Fitting an antibody to a DUF4926 domain-containing protein

How does an antibody grip a surface where acidic side chains sit right beside greasy ones? Carboxylates need water or polar partners, while leucines and aromatic rings favor being covered, and a binder has to accommodate both in a small space. That is the problem posed by our target, a DUF4926 domain-containing protein from Bacillota.

The target sequence, which may be a single domain of the protein, is: MKFKEFDTVKILANFTDDGVYEGEIGTILLAYTEPSEAYEIEVNNEDGTQKAQIVALPDQLELLRSSASIQSDVPDI

We start from this antibody Fv: VH: EVQLQQSGAELVRPGASVKLSCTASGFTDTKYFMHWVKQRPEQGLEWIGRIFVLRGLTRYAPKFQDKATITADTSSNTAYLQLSSLTSEDTAVYYCTRRPRGHYSLLAYWGQGTTLTVSS VL: DIQMTQTTSSLSASLGDRVTISCRASQDLGGLLNWYQQKPDGTVKLLIYYTNKLQSGVPSRFSGSGSGTDYSLTISNLEQEDIATYFCQQFRKIPLTFGGGTKVEIK

The two are predicted to dock like this:
Amino acid sequence: MKFKEFDTVKILANFTDDGVYEGEIGTILLAYTEPSEAYEIEVNNEDGTQKAQIVALPDQLELLRSSASIQSDVPDI
Amino acid sequence: EVQLQQSGAELVRPGASVKLSCTASGFTDTKYFMHWVKQRPEQGLEWIGRIFVLRGLTRYAPKFQDKATITADTSSNTAYLQLSSLTSEDTAVYYCTRRPRGHYSLLAYWGQGTTLTVSS
Amino acid sequence: DIQMTQTTSSLSASLGDRVTISCRASQDLGGLLNWYQQKPDGTVKLLIYYTNKLQSGVPSRFSGSGSGTDYSLTISNLEQEDIATYFCQQFRKIPLTFGGGTKVEIK
């Protein structure tokens, strides 16, 4: 799997029916293997309420922050 | 395998509210969706909405936005469908259904259905 | 909303027949089309997902095909236990929507 649950990702494609556009930031809620590798993404409004929830393919996403790096931040400082 | 057990039949009056339940067995995580579906003979099957149980995040079909409230109690593995301001149009069988783990495009597990009758 | 149409509401066939049930969508589904069986007692079972993927435990006499807006379910050798109503359902976008159903009876 290219991404993990609760990773922060940049959306690289338009999801026009959901009002989500290239460049928006989301959080992975679930990873799927069927029918193909895909991810459930939560996109929030500025006030923290949910704007949309989409299913995106791996090539439609770019990792911005790993959930694992949050768990291990500042091990050397 | 997941088993979904729904609450029993309800007979209620117009204007009342009702809360239907769906209890799951055979799984232990909270990272799943529970969906609710309405069936009337003349209207077929209608998707009401879903809840992502871990976060309590809900989505509703527009038709049900002001009719239905979906909630979940993770401690009892139970999802709920509350229907308000009941009318004869709410007389139907209601199913809970969920996706299998790791799938995004199907509903594999179905409850047995709960019959709701709204009668004046 | 995506409208799902099953133009045949009921059909009768003999045991052993090949039965095909059609489903049409108002928009391209990209293959995100499922088939469900509902027995007379109300029990609902997933048969086929993503156009042609057979759900675990479903007999191989069931198969699905199609693309775009046109899909079908085939029962290659109709058996007594296949008396049921069959629904197509799109999973392309919310709200999820179902076809009106096709009731299959043995004559």

All structures and outcomes here are model predictions, so experiments might tell a different story. Antibody residues carry H: for the heavy chain or L: for the light chain, and target residues have no prefix. Numbering runs sequentially along each chain and follows no antibody scheme.

In the starting complex, H:Phe33 and H:Phe52 cover Leu30 on a target strand. Around them are salt bridges, from H:Lys31 to Glu5, from H:Arg55 to Glu42, and from H:Arg50 and H:Arg99 to Glu40. CDR-H3 pairs its backbone with the target loop at Thr33 and Glu34. Each design is made from the best one so far, which we call the baseline, and compared with it.

We begin with L:Y50E, in CDR-L2, and predicted affinity falls. The tyrosine rests against Pro35. Glutamate still reaches that proline, but it brings a negative charge close to Glu34. Repulsion may contribute, as may the loss of the aromatic ring, and the starting antibody remains the baseline.

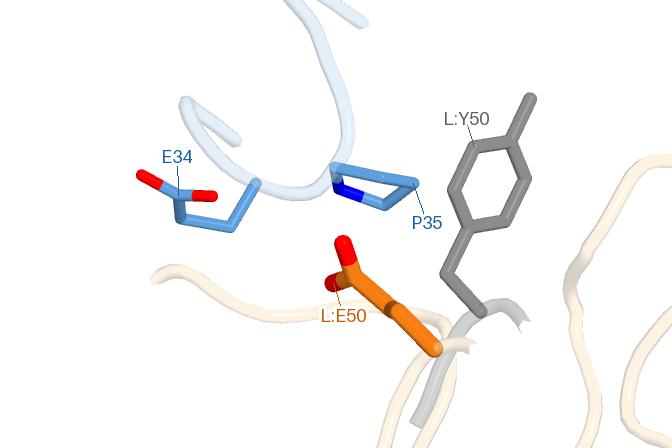
L:Y50E beside Glu34 and Pro35, with the old side chain in gray, the new one in orange and target residues in blue. Here and below, any dashes link polar atoms that lie close in one sampled model; the text goes by what most predictions agree on, which may be fewer bonds.

Next comes H:R99Q, in CDR-H3, which ranks higher. The arginine hydrogen-bonds to Tyr32 and forms a salt bridge with Glu40; glutamine keeps only the hydrogen bond. Elsewhere, H:Lys31 settles against Phe6, H:Leu57 meets Leu29 and H:Arg50 bonds to Gln53, while H:Tyr104 gives up its packing on Glu34 and Pro35 and its bond to Ser36. Since Glu40 already has H:Arg50 as a partner, a smaller, neutral neighbor may let the heavy chain seat better. This design becomes the baseline.

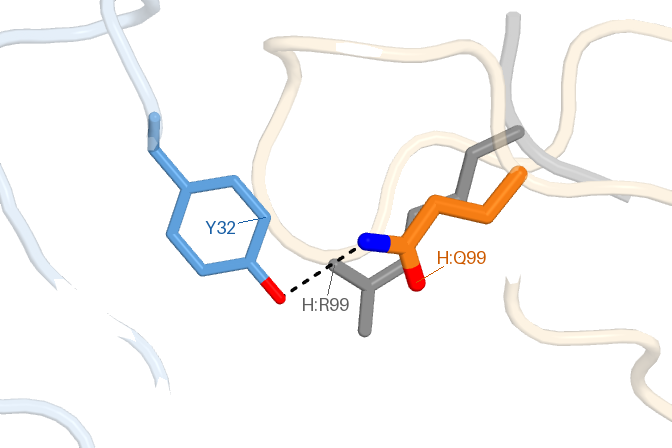
H:R99Q near Tyr32, with the old binder laid onto the new pose.

One position earlier in CDR-H3, H:R98V lowers predicted affinity. Neither arginine nor valine holds a steady target contact in this comparison, so direct contacts don't explain it. H:Tyr104 and H:Leu57 gain some packing, but H:Arg50 and the H:Thr58 backbone lose hydrogen bonds to Gln53, and H:Lys31 leaves Phe6. Perhaps the arginine helps position the loops. It stays.

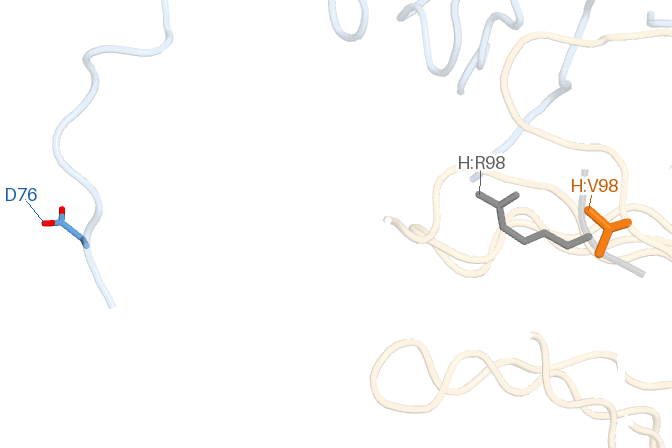
H:R98V, shown with the target's Asp76.

Back in CDR-L2, the design with L:Y50L ranks lower. In the current baseline, the tyrosine lies against Glu34 and Pro35 and hydrogen-bonds to the Glu34 backbone. Leucine retains only the proline contact. H:Tyr104 packs more widely, but H:Gln99 loses Tyr32 and L:Leu32 loses Pro35. Hydrophobic bulk alone seems unable to replace a ring tipped with a hydroxyl.

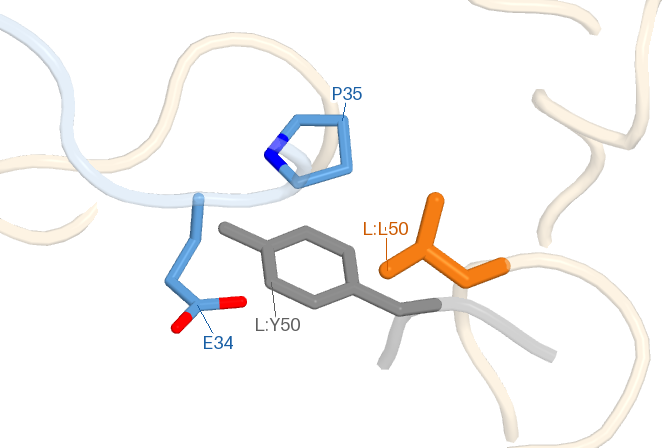
L:Y50L next to Glu34 and Pro35.

With H:F33M, in CDR-H1, predicted affinity falls. Methionine touches Leu30 and Glu40 just as phenylalanine does, though the hydrogen bond from H:Arg50 to Gln53 disappears. A flat, rigid ring may fill this space and support its neighbors better than a flexible chain can.

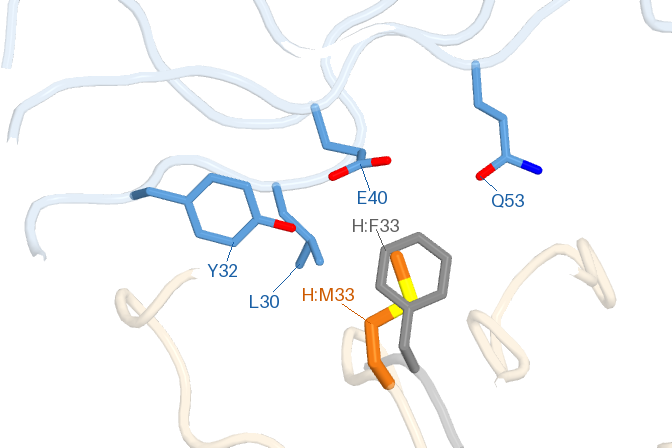
H:F33M among Leu30, Tyr32, Glu40 and Gln53.

At the end of CDR-H3, H:Y109E ranks below the baseline. Neither residue engages the target consistently here, so the effect may be indirect. H:Gln99 and L:Tyr50 lose their hydrogen bonds and L:Leu32 slips off Pro35, although H:Tyr104 recovers its earlier loop contacts. An added carboxylate could also be unwelcome near so acidic a target.

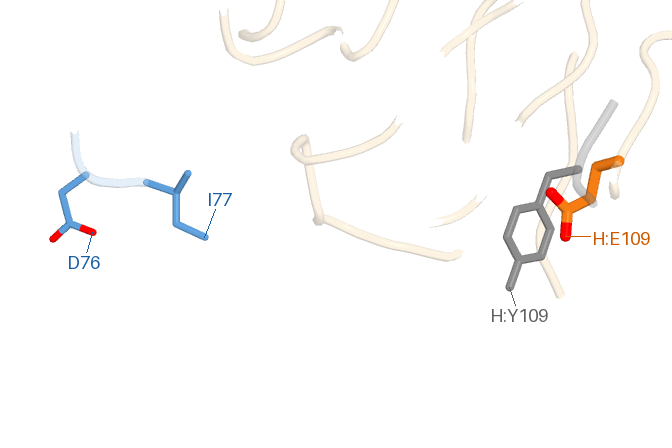
H:Y109E, shown with Asp76 and Ile77.

Now two mutations arrive together, H:G102T in CDR-H3 and L:F91L in CDR-L3, and predicted affinity rises. Threonine preserves the glycine's backbone pairing with Thr33 and Glu34 and adds a backbone hydrogen bond to Thr33. In the light chain, leucine gives up the phenylalanine's contact with Pro35. Threonine is less flexible than glycine and might steady the paired loop, but neither mutation is tested alone, so we cannot assign the credit. Both go into the baseline.

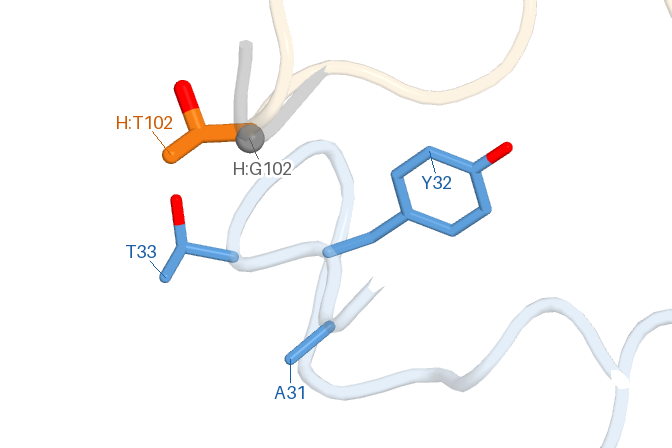
H:G102T alongside Ala31, Tyr32 and Thr33.

The design carrying L:Y50R ranks far lower. Arginine keeps CDR-L2 in touch with Pro35, but loses the tyrosine's packing and hydrogen bond at Glu34, and forms no salt bridge in exchange. An acid, an aliphatic residue and a base have now all fallen short here, which suggests that tyrosine's shape and hydroxyl matter more than charge.

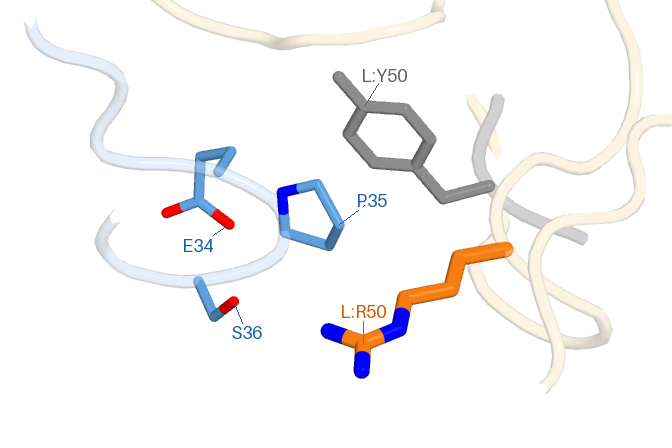
L:Y50R beside Glu34, Pro35 and Ser36.

Pairing H:R101F with H:Y104W, both in CDR-H3, makes predicted affinity fall steeply. In the baseline, H:Arg101 bridges to Glu5 and leans on Leu30, while H:Tyr104 fits against Tyr32 and Val55 and pairs its backbone with Glu34. The mutant cannot be placed reliably on the target, so we have no new contacts to read. The lost charge, the larger ring or both could be responsible.

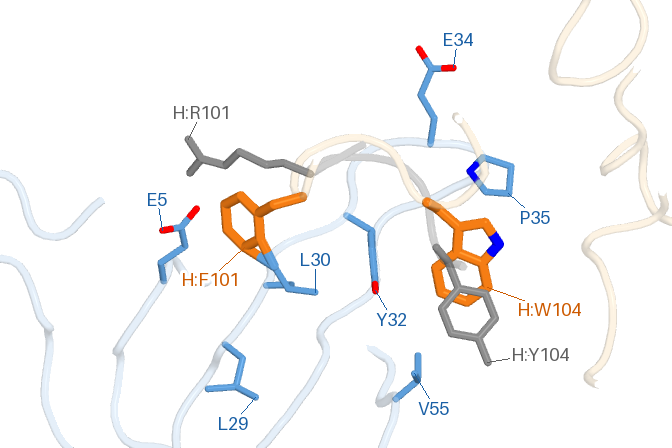
H:R101F and H:Y104W, with target residues including Glu5, Leu30, Tyr32, Glu34 and Val55.

Moving to CDR-H2, H:T58Y ranks far below the baseline. The threonine's backbone hydrogen-bonds to Gln50 in this comparison, whereas tyrosine only grazes Gln50 and Gln53. A small, branched residue may hold this stretch of backbone in a useful shape, although the contacts alone hardly account for so large a drop.

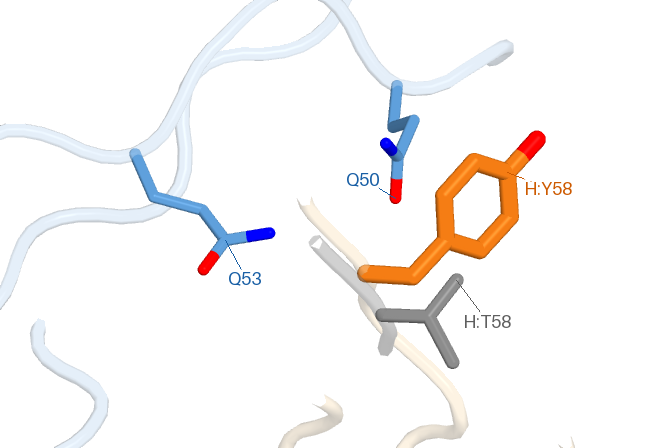
H:T58Y near Gln50 and Gln53.

In CDR-H1, H:K31R raises predicted affinity. Like lysine, arginine forms a salt bridge with Glu5 and lies against Phe6, and elsewhere H:Arg59 loses a hydrogen bond to the Gln53 backbone. The contacts therefore show no obvious gain. Possibly the flat guanidinium group fits better beside a carboxylate and an aromatic ring. We carry this mutation forward.

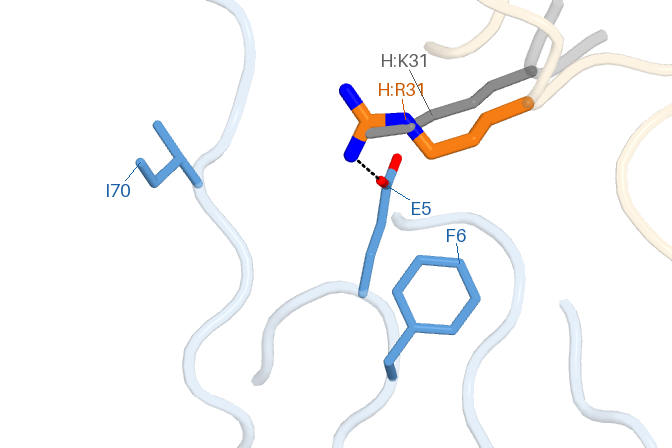
H:K31R with Glu5, Phe6 and Ile70.

Returning to CDR-H3, H:Y109F leaves predicted affinity about where it is. By now the tyrosine hydrogen-bonds to the backbone of Asp76, in the target's tail. Phenylalanine has no hydroxyl to offer and instead nestles against Asp76 and Ile77. The exchange appears roughly even, and the baseline keeps its tyrosine.

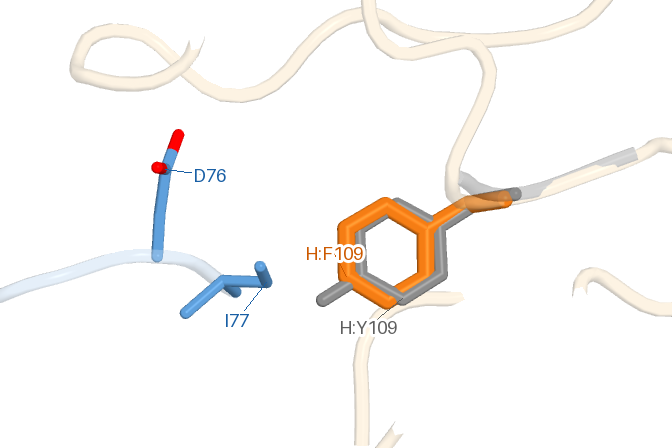
H:Y109F beside Asp76 and Ile77.

The CDR-H2 mutation H:L54S ranks about level with the baseline. Leucine touches Phe6, while the small, polar serine finds no lasting partner. That hydrophobic contact apparently contributes little, perhaps because H:Arg31 also covers Phe6. The mutation is not kept.

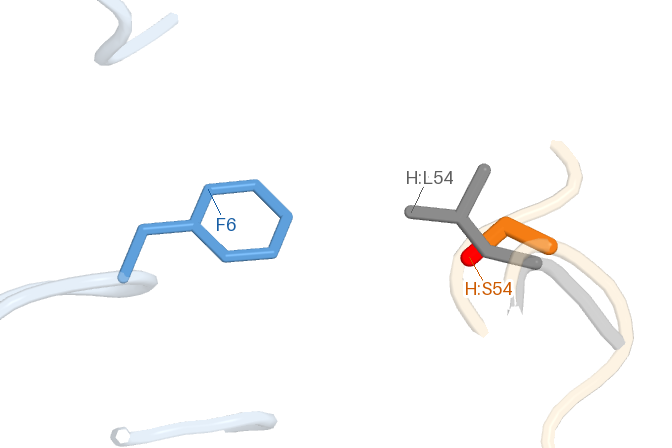
H:L54S, shown with Phe6.

When L:L32W goes into CDR-L1, predicted affinity falls. Both leucine and tryptophan sit against Pro35, so the big indole gains no new partner, and over in the heavy chain H:Arg59 loses its packing on Gln53. The extra bulk may nudge the antibody out of its preferred seating.

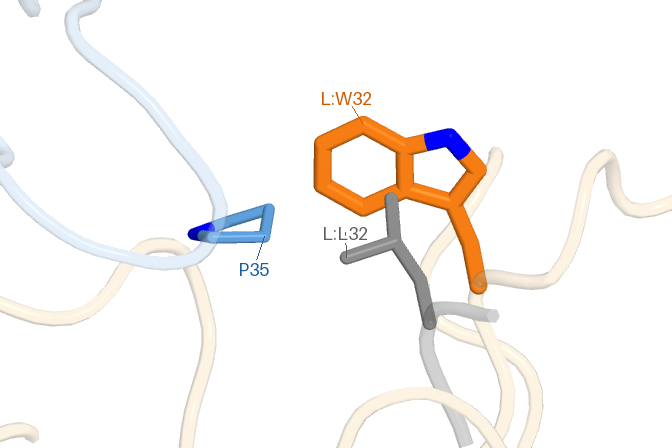
L:L32W next to Pro35.

With L:Q55S, in CDR-L2, the ranking is essentially unchanged. Glutamine merely brushes Ile77, and serine makes no persistent contact. This looks like the rim of the interface, where a shorter side chain has little to lose. The baseline stays as it is.

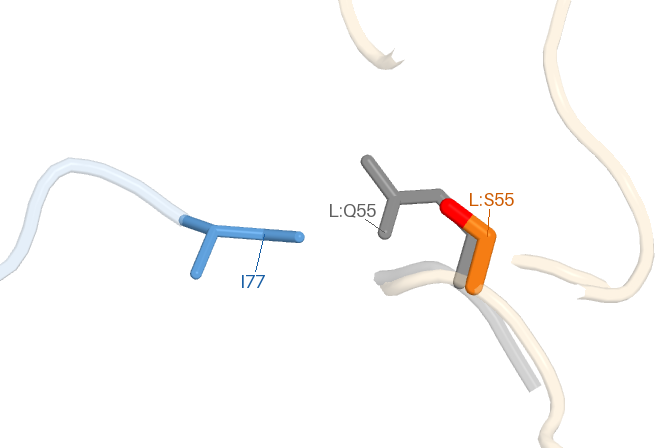
L:Q55S, shown with Ile77.

The design with H:L57H, in CDR-H2, ranks lower. Leucine spans Leu29, Glu42 and Gln50. Histidine keeps the two polar neighbors and adds a hydrogen bond to Glu42, but lets go of Leu29. Meanwhile Gln53 loses its contacts with H:Arg50, H:Thr58 and H:Arg59. The new bond seems too little to repay the lost hydrophobic packing and the disturbance nearby.

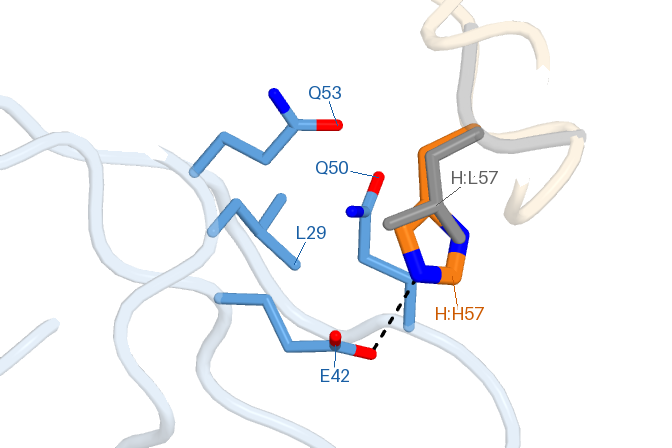
H:L57H among Leu29, Glu42, Gln50 and Gln53.

Combining H:F52E in CDR-H2 with H:R101K in CDR-H3 sends predicted affinity sharply down. In the baseline, H:Phe52 covers Leu29 and Leu30, and H:Arg101 bridges to Glu5, lies along Leu30 and Asp76, and bonds to Asp76 through its backbone. No trustworthy arrangement emerges for the mutant complex. A carboxylate against leucines is probably costly, and lysine may not reproduce arginine's reach and shape, but this design cannot separate the two effects.

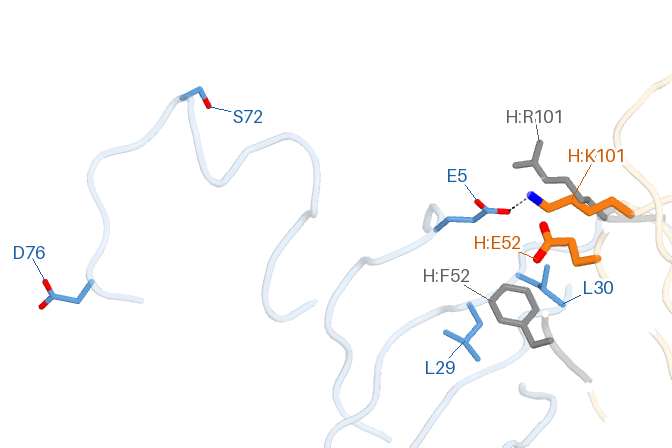
H:F52E and H:R101K with Glu5, Leu29, Leu30, Ser72 and Asp76.

The best design overall carries H:K31R, H:R99Q, H:G102T and L:F91L. It ranks far higher than the starting antibody, and its interface is predicted with confidence.

Its sequence is: VH: EVQLQQSGAELVRPGASVKLSCTASGFTDTRYFMHWVKQRPEQGLEWIGRIFVLRGLTRYAPKFQDKATITADTSSNTAYLQLSSLTSEDTAVYYCTRQPRTHYSLLAYWGQGTTLTVSS VL: DIQMTQTTSSLSASLGDRVTISCRASQDLGGLLNWYQQKPDGTVKLLIYYTNKLQSGVPSRFSGSGSGTDYSLTISNLEQEDIATYFCQQLRKIPLTFGGGTKVEIK

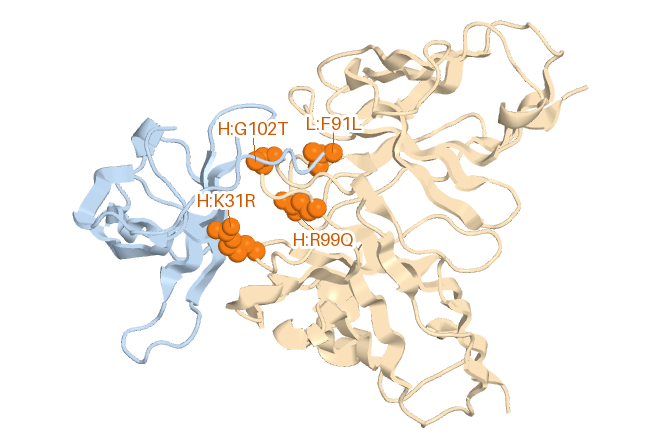
The whole final complex, with the target in pale blue, the antibody in pale orange and the side chains that differ from the start as orange spheres.

So what does this target want from a binder? The predictions favor a hydrophobic cover over Leu29 and Leu30, with aromatic rings at H:Phe33 and H:Phe52 and an aliphatic chain at H:Leu57. Around it they favor basic residues matched to particular acids: H:Arg31 and H:Arg101 with Glu5, H:Arg50 with Glu40, H:Arg55 with Glu42 and, in the final complex, H:Arg98 with Asp76 and L:Lys53 with Glu34. Some of these roles rest only on modelled contacts or paired mutations. Positive charge is not favored everywhere, since neutral H:Gln99 outranks arginine beside Tyr32.

Along the loop from Thr33 to Pro35, the predictions favor backbone pairing through H:Thr102 and H:Tyr104, with the threonine tested only alongside L:Leu91. They also favor the ring and hydroxyl of L:Tyr50 and the moderate size of L:Leu32. There is some freedom at the edges, where serine can replace H:Leu54 or L:Gln55 and phenylalanine can replace H:Tyr109. What the predictions tell us to avoid is glutamate in place of L:Tyr50 or H:Tyr109, large rings in place of H:Thr58 or L:Leu32, and polar side chains over the target's leucines.